The target is holo-[acyl-carrier-protein] synthase from an unclassified Pseudoclavibacter.

Target sequence: MIAGIGLDTVNLDRFAEHLQRTPKLRERLFSPLELRGADESRGTDKLRVADGQDGDRDQETTDAGTVEQHPKHMTRALRPEQLAARFAAKEALIKALGGGVRGFRFADISVVNDAHGAPRFELTGAIASHVQSRGLHLHVSLTHDAPVAQAFVVAETLD

Starting nanobody, numbered sequentially like the target: EVQLVESGGGLVQPGGSLTLSCAASGFDFEDYDMAWYRQAPGKKRELVAGIIMGILTKYMDSVKGRFTISRDNAKNSVYLQMNSLRAEDTAVYYCAADEDGYFTFDYWGQGTLVTVSS

Predicted starting complex, target first:
């Protein structure tokens, strides 16, 4: 049974400008998990691009011979449009839950990709407790196409 | 000690405008997120508008395009410009401050009453 739905739209240029002008905004809006997947140089615990297939140019396979030492799936920084879509997803989730959850931060909501590249939520803190206490299963779809990013969330009970 | 003092409430006709002000003291104003909440009689307190890190604004859907939140760091003040007021906007409006992150607001003003009536 559907318990809630949420839709949100984020203007790409305005969001990118905010991130550029206020670098700390990234850390306020996104989890370390989401941002660490964007790590450029630390080497190593670079997340695979969640949908490794977007990297036909990102040279994750450049490590072919010695590539295993530098796996093709090394992640690169999420682009502003990808971050905008993730922020839209967090807003859409809040709407789907009815707006009554308090005591959480945007960084408690991570938008990650599963092994097949499909987006999903990883939740911590008060929002995780809220979702679990209601027995909710969450579904999310993202897109971006200038000038906007959009996200749609369905919260449902399976009983 | 953290203090938030709202002003600017009053009686206004539908379609009218009001500007609410919130003067803040007792903390480093620039470091806090600020928000306006409202509570109508018999209803839960709800977020009206927020401003994160002084630049990222959020609005409840029913007020988008009609209300504008802003802040003036030099005056330690946050404002809510309310245009095209409707009867359903009648409520006590509260200023809130959040040091730790969005939606954890620990500091609240006493509220200012806005009445929208013919």
């Amino acid at each position: 049974m559907i318990a809630g739905i949420g839709l949100d739209t984020v203007n790409l240029d305005r969001f990118a400008e905010h991130l550029q002008r206020t670098p700390k905004l990234r850390e306020r809006l996104f989890s370390p998990l989401e941002l660490r997947g964007a790590d450029e140089s630390r080497g190593t615990d670079k997340l695979r691009v969640a949908d490794g297939q977007d990297g036909d140019r990102d040279q994750e396979t450049t490590d072919a011979g010695t590539v295993e030492q530098h796996p093709k799936h090394m992640t690169r920084a999420l682009r502003p449009e990808q971050l905008a879509a993730r922020f839209a997803a967090k807003e859409a989730l809040i709407k789907a839950l009815g707006g009554g959850v308090r005591g959480f931060r945007f960084a408690d909501i991570s938008v990650v990709n599963d092994a097949h590249g499909a987006p999903r939520f990883e939740l911590t803190g008060a929002i995780a407790s809220h979702v679990q206490s209601r027995g909710l299963h969450l579904h999310v779809s993202l897109t971006h196409d200038a000038p906007v990013a959009q996200a749609f969330v369905v919260a449902e009970t399976l009983d | 000690e953290v203090q938030l003092v709202e002003s600017g409430g009053g009686l206004v006709q539908p379609g009218g405008s009001l500007t609410l002000s919130c003067a803040a003291s007792g903390f480093d104003f620039e470091d806090y997120d600020m928000a306006w909440y409202r509570q109508a009689p018999g209803k839960k307190r709800e977020l009206v508008a927020g401003i994160i890190m002084g630049i990222l604004t959020k609005y409840m859907d029913s007020v988008k395009g009609r209300f504008t939140i802003s802040r003036d760091n030099a005056k330690n003040s946050v404002y809510l410009q309310m245009n095209s007021l409707r009867a359903e906007d009648t409520a006590v409006y509260y200023c809130a401050a959040d040091e730790d992150g969005y939606f954890t607001f620990d500091y609240w003003g006493q509220g200012t009453l806005v009445t929208v009536s013919s």

All structures and outcomes here are computed predictions, plausible but never measured.

## Mutant 1

Binder Ile52 rests against target Phe106. Does changing isoleucine 52 to aspartate improve or worsen binding?

Result: It worsens predicted binding, so the starting design remains the template, the best so far. No reliable pose emerges, perhaps because a charge suits this aromatic neighbour poorly.

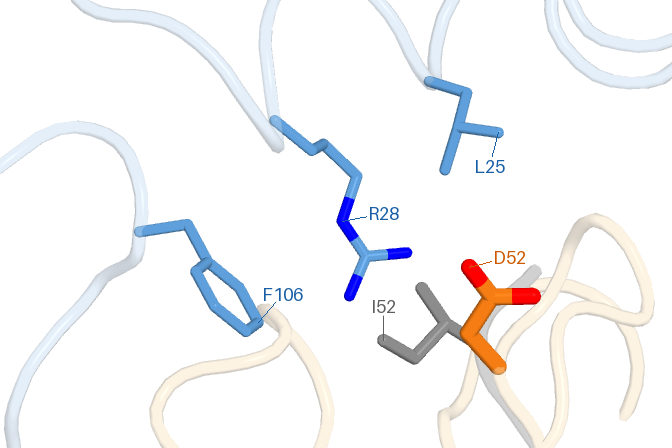
Isoleucine 52 to aspartate (old side chain gray, new orange) near target Leu25, Arg28 and Phe106 (blue). Throughout, dashed lines are the polar contacts of just the one model drawn; the text counts only contacts that most of the models share.

## Mutant 2

Binder Asp33 pairs with target Arg28, Leu56 touches target Leu25 and Leu29, and Phe103 grazes target Phe104. Do aspartate 33 to glutamate, leucine 56 to asparagine and phenylalanine 103 to isoleucine make the binder stick better?

Result: No, predicted binding is worse. The pose is uncertain; polar Asn56 may sacrifice hydrophobic packing, but no substitution is isolated.

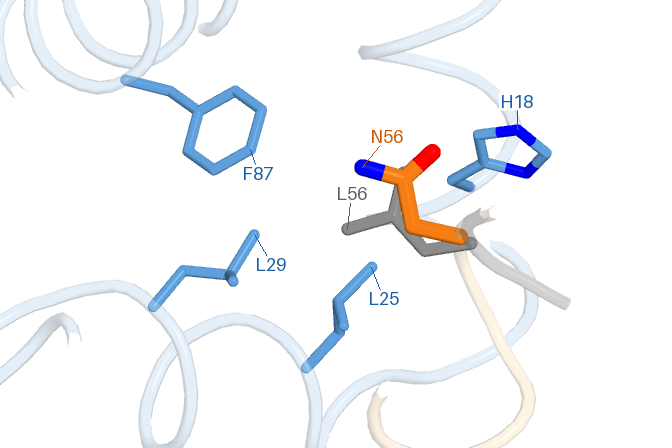
Leucine 56 to asparagine, overlaid on the template's pose, near target Leu25 and Leu29.

## Mutant 3

Binder Met53 contacts target Thr22, Lys24, Leu25 and Arg28. Is methionine 53 to leucine worth pursuing?

Result: Not for binding, which is predicted to stay about level, so the template stands. Leu53 loses only target Thr22 while binder Leu56 gains target Phe87, possibly an even trade.

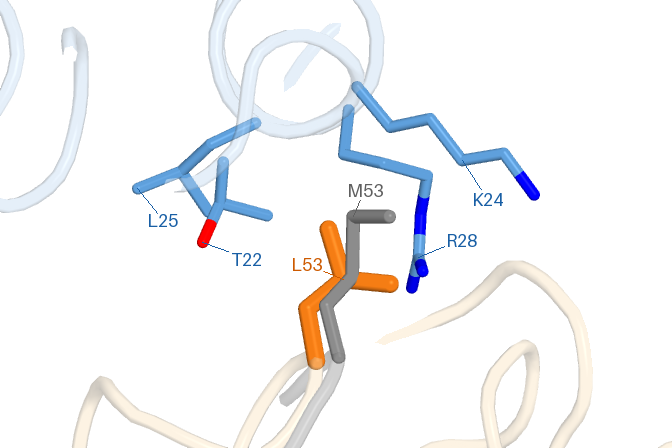
Methionine 53 to leucine beside target Thr22, Lys24, Leu25 and Arg28.

## Mutant 4

Binder Met53 lies against the target helix around Leu25, Lys58 pairs with target Glu91, and Thr104 brushes target Gly103. What is the effect of methionine 53 to valine, lysine 58 to glutamate and threonine 104 to aspartate?

Result: Positive, as modelled; this becomes the template. In a shifted pose, Val53 meets target Leu25, Arg28, Leu29 and Phe106, Asp104 settles against target Gly103, and Glu58 has no steady partner. Better hydrophobic packing may outweigh the lost salt bridge, though the credit cannot be divided.

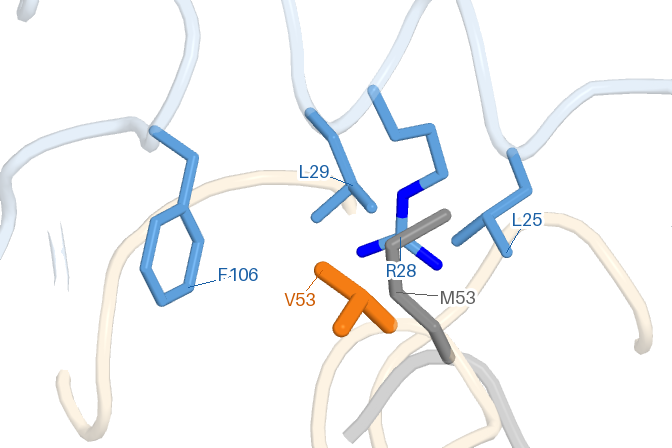
Methionine 53 to valine, with the old binder overlaid on the new pose, near target Leu29 and Phe106.

## Mutant 5

Binder Tyr102, in CDR3, lies against target Phe104 and Phe106, and its backbone hydrogen-bonds to that of target Gly103 and Phe104. With tyrosine 102 to valine, does the binder hold on as well?

Result: No, its predicted hold is far weaker. No dependable pose appears; valine is probably too small to replace the ring's packing.

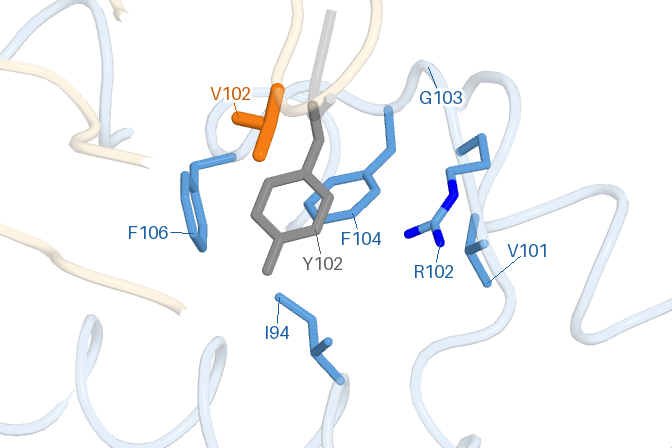
Tyrosine 102 to valine near target Gly103, Phe104 and Phe106.

## Mutant 6

Binder Val53, in CDR2, touches target Leu25, Arg28, Leu29 and Phe106. Does valine 53 to leucine improve or worsen binding?

Result: It improves predicted binding and joins the template. The partners are unchanged, so the longer side chain may simply fill the space better.

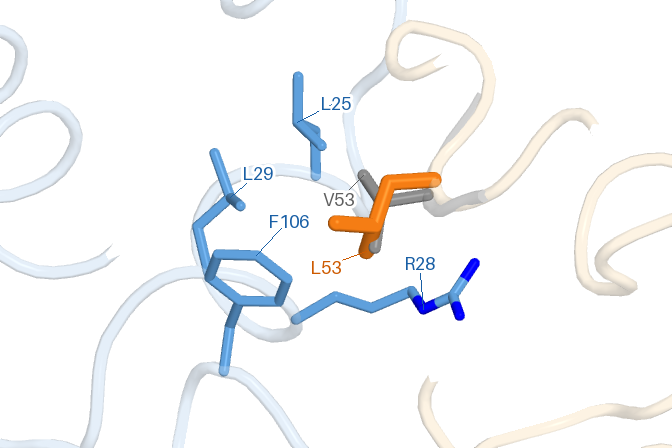
Valine 53 to leucine among target Leu25, Arg28, Leu29 and Phe106.

## Mutant 7

Binder Leu56 contacts target Phe87, Glu91 and Phe106; Tyr102 sits against target Ile94, Phe104 and Phe106; Asp104 touches target Gly103. Do leucine 56 to phenylalanine, tyrosine 102 to glutamine and aspartate 104 to glutamate tighten binding?

Result: No, predicted binding is far worse, with no trustworthy pose. Losing the tyrosine ring is a plausible cause, given mutant 5, but the others may contribute.

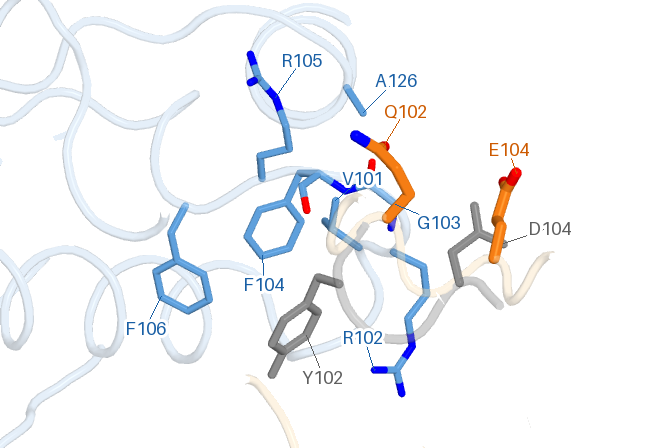
Tyrosine 102 to glutamine and aspartate 104 to glutamate, overlaid on the template's pose, near target Gly103, Phe104 and Phe106.

## Mutant 8

Binder Asp33 pairs with target Arg28, Leu53 nestles by target Leu25 and Leu29, and Asp100 touches target Arg105. Is combining aspartate 33 to asparagine, leucine 53 to valine and aspartate 100 to tyrosine worthwhile?

Result: No, it is predicted to bind far worse. The pose is unresolved; removing acids near arginines may compound the shorter valine's cost.

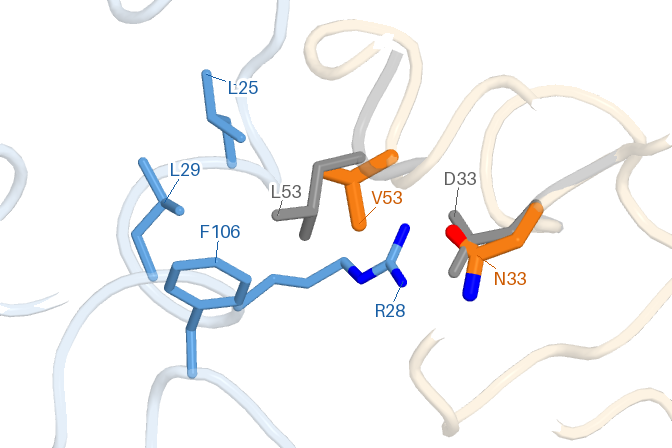
Leucine 53 to valine and aspartate 33 to asparagine, overlaid on the template's pose, near target Leu25 and Arg28.

## Mutant 9

Binder Leu53, Ile55 and Leu56 together cover a target patch including Leu25, Phe87 and Phe106. What is the effect of leucine 53 to valine, isoleucine 55 to leucine and leucine 56 to glycine?

Result: Negative, with a large predicted loss and no reliable pose. The combination probably strips away packing, and glycine may loosen CDR2.

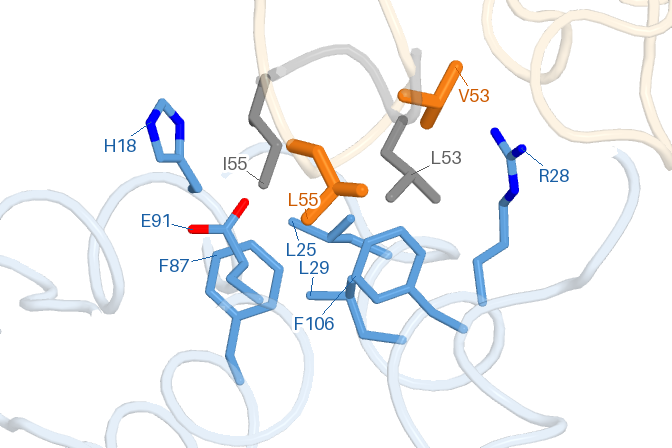
Leucine 53 to valine and isoleucine 55 to leucine, overlaid on the template's pose, near target His18, Leu25 and Phe87.

## Mutant 10

Binder Ile55 contacts target His18, Leu25 and Phe87. With isoleucine 55 to tryptophan, does the binder hold on as well?

Result: Yes, even better by prediction, making this the template. Trp55 keeps those partners and reaches target Phe15, suggesting that its broad ring suits this aromatic patch. Binder Glu58 gains a salt bridge to target Arg102, while Leu56 leaves target Phe87.

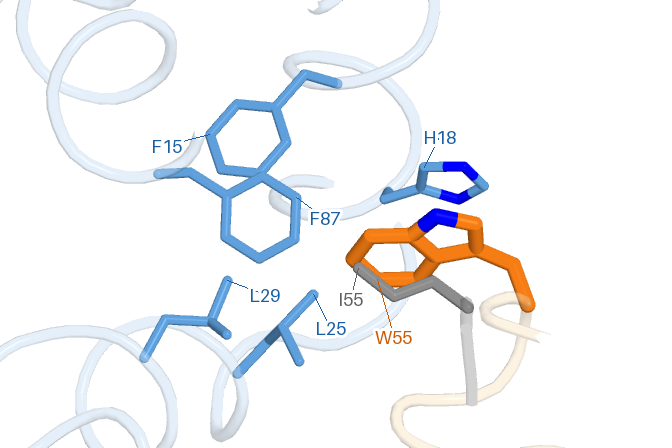
Isoleucine 55 to tryptophan beside target Phe15, His18, Leu25 and Phe87.

## Mutant 11

Binder Leu53 touches target Leu25, Leu29, Phe87 and Phe106, Trp55 covers the aromatic patch, and Glu58 pairs with target Arg102. Do leucine 53 to phenylalanine, tryptophan 55 to isoleucine and glutamate 58 to lysine improve or worsen binding?

Result: They greatly worsen predicted binding. Phe53 adds target Arg28, but Ile55 loses target Leu25 and Phe87, Lys58 goes unpaired, and CDR3 contacts rearrange. Losing tryptophan probably contributes.

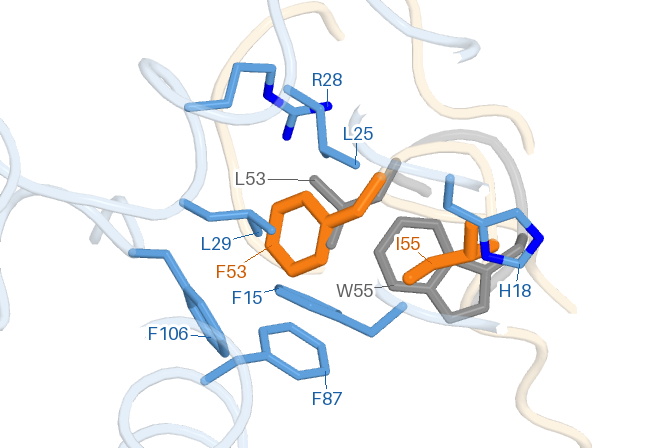
Leucine 53 to phenylalanine and tryptophan 55 to isoleucine near target Phe15, Leu25 and Phe87.

## Mutant 12

Binder Leu53 still touches target Leu25, Leu29, Phe87 and Phe106. Does leucine 53 to valine alone make the binder stick better?

Result: No, computed binding is worse. Although binder Trp55 gains target Leu29, Val53 misses target Phe87, apparently lacking the reach.

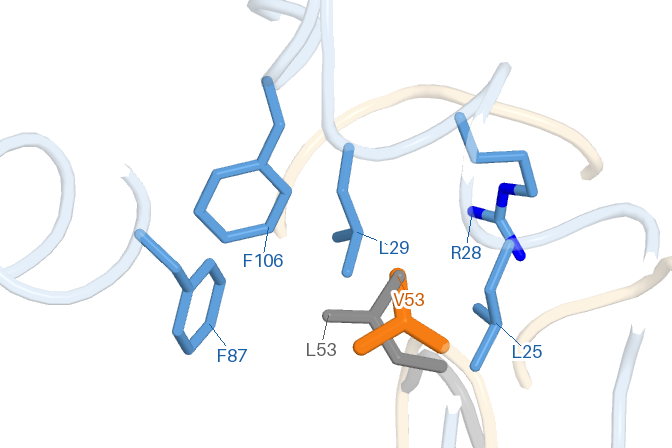
Leucine 53 to valine among target Leu25, Leu29, Phe87 and Phe106.

## Mutant 13

Binder Asp31 and Asp33 pair with target Lys24 and Arg28 respectively, and Phe103 makes a backbone hydrogen bond to target Arg102. Are aspartate 31 to alanine, aspartate 33 to glutamate and phenylalanine 103 to methionine worth pursuing together?

Result: No, predicted binding is far worse. Glu33 keeps its bridge, but Met103 only grazes target Arg102. Binder positions 31, 58 and 100 lose salt bridges, which may explain the drop.

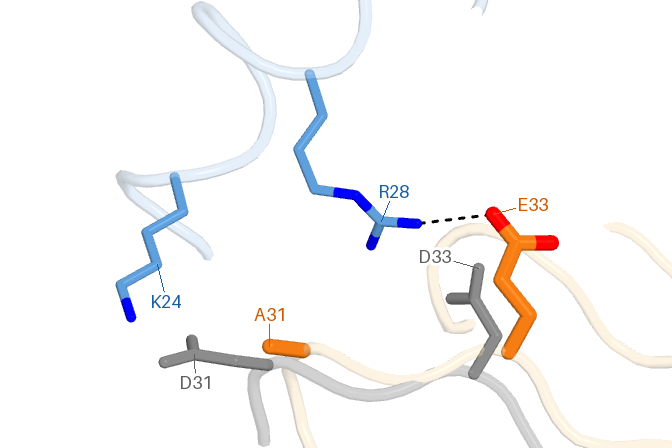
Aspartate 31 to alanine and aspartate 33 to glutamate beside target Lys24 and Arg28.

## Mutant 14

Binder Trp55 contacts target Phe15, His18, Leu25 and Phe87. What is the effect of tryptophan 55 to tyrosine?

Result: Negative, the model predicts. Tyr55 loses both target phenylalanines, suggesting that a single ring cannot span the patch.

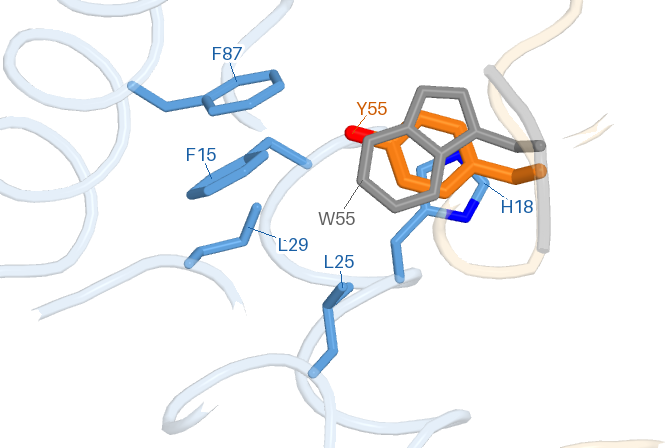
Tryptophan 55 to tyrosine near target Phe15, His18, Leu25 and Phe87.

## Mutant 15

Binder Leu53 and Tyr102 both touch target Phe106, while Glu58 pairs with target Arg102. After leucine 53 to asparagine, glutamate 58 to tryptophan and tyrosine 102 to threonine, does the binder hold on as well?

Result: No, it is expected to hold far less well. No convincing pose remains, plausibly because hydrophobic anchors and a charge pair disappear together.

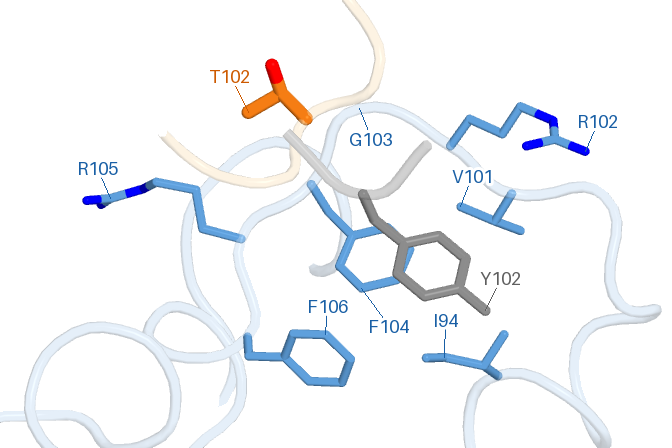
Tyrosine 102 to threonine, overlaid on the template's pose, near target Ile94, Phe104 and Phe106.

## Mutant 16

Binder Glu58 pairs with target Arg102, Asp98 has no steady target contact, and Gly101 skims target Gly103 and Phe104. Do glutamate 58 to lysine, aspartate 98 to valine and glycine 101 to histidine improve or worsen binding?

Result: They improve predicted binding and enter the template. Lys58 pairs with target Glu91, while Val98 stays out of contact. His101 lies against target Gly103 and Arg105, hydrogen-bonding to the latter. The added loop contact may help, but no substitution is isolated.

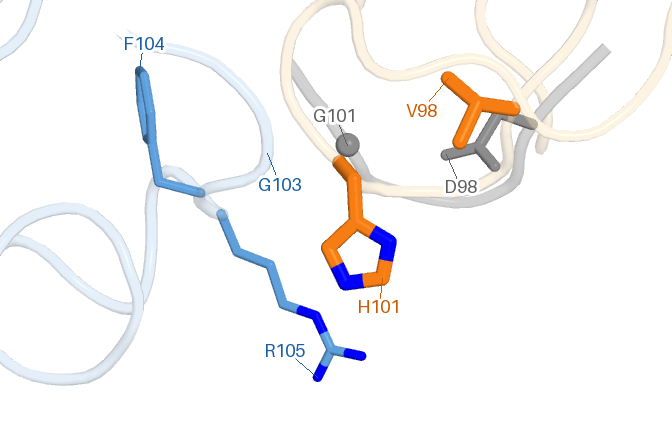
Glycine 101 to histidine and aspartate 98 to valine, with target Gly103, Phe104 and Arg105.

## Mutant 17

Binder Trp55 now touches target His18 and Phe87. Does tryptophan 55 to isoleucine make the binder stick better?

Result: No, predicted binding is far worse. Ile55 trades target Phe87 for Leu25, and binder Leu53 loses target Phe87 and Phe106. Tryptophan's bulk may help seat its neighbours.

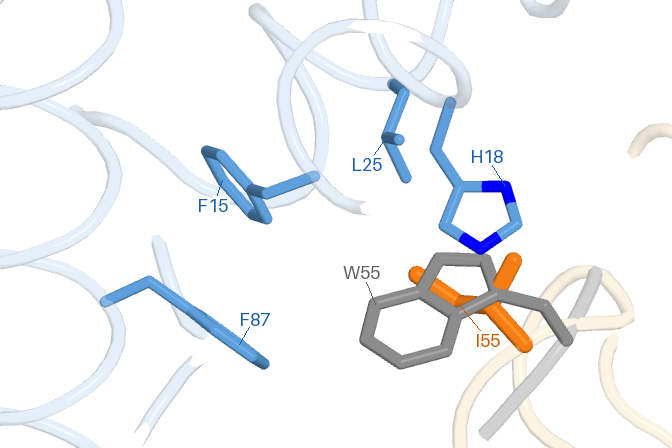
Tryptophan 55 to isoleucine near target His18, Leu25 and Phe87.

## What the predictions favor

Mutant 16 is the best overall, predicted to bind far better than the start, with a confidently modelled interface. It carries Leu53, Trp55, Val98, His101 and Asp104, with position 58 back to lysine.

Final sequence: EVQLVESGGGLVQPGGSLTLSCAASGFDFEDYDMAWYRQAPGKKRELVAGIILGWLTKYMDSVKGRFTISRDNAKNSVYLQMNSLRAEDTAVYYCAAVEDHYFDFDYWGQGTLVTVSS

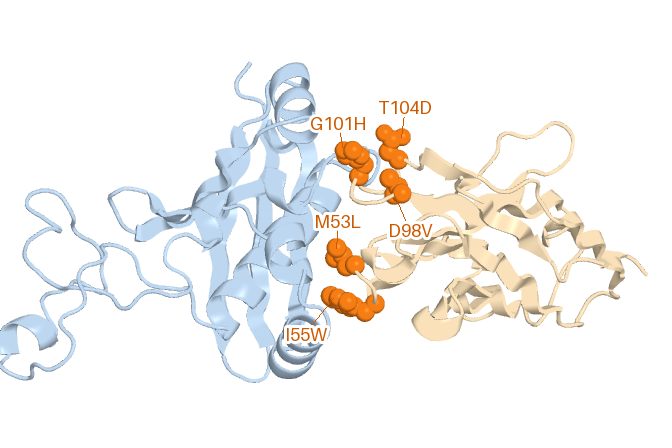
The final complex, with the target pale blue, the binder pale orange and side chains differing from the start as orange spheres.

The predictions favor a hydrophobic core. Binder Leu53 fits among target Leu25, Leu29, Phe87 and Phe106, bulky Trp55 covers target His18 and Phe87, and nonpolar Ile52 meets target Phe106. Binder Tyr102 combines aromatic packing with backbone hydrogen bonds to the target loop.

Around this core, they favor complementary charges: binder Asp31, Asp33 and Asp100 face target Lys24, Arg28 and Arg105, though these acids are varied only in combinations. Binder position 58 can find a partner as either lysine or glutamate.

The clearest things to avoid in the binder, each predicted to weaken binding on its own, are aspartate at 52, shortening Leu53 to valine, shrinking Trp55 to tyrosine or isoleucine, and replacing Tyr102 with valine.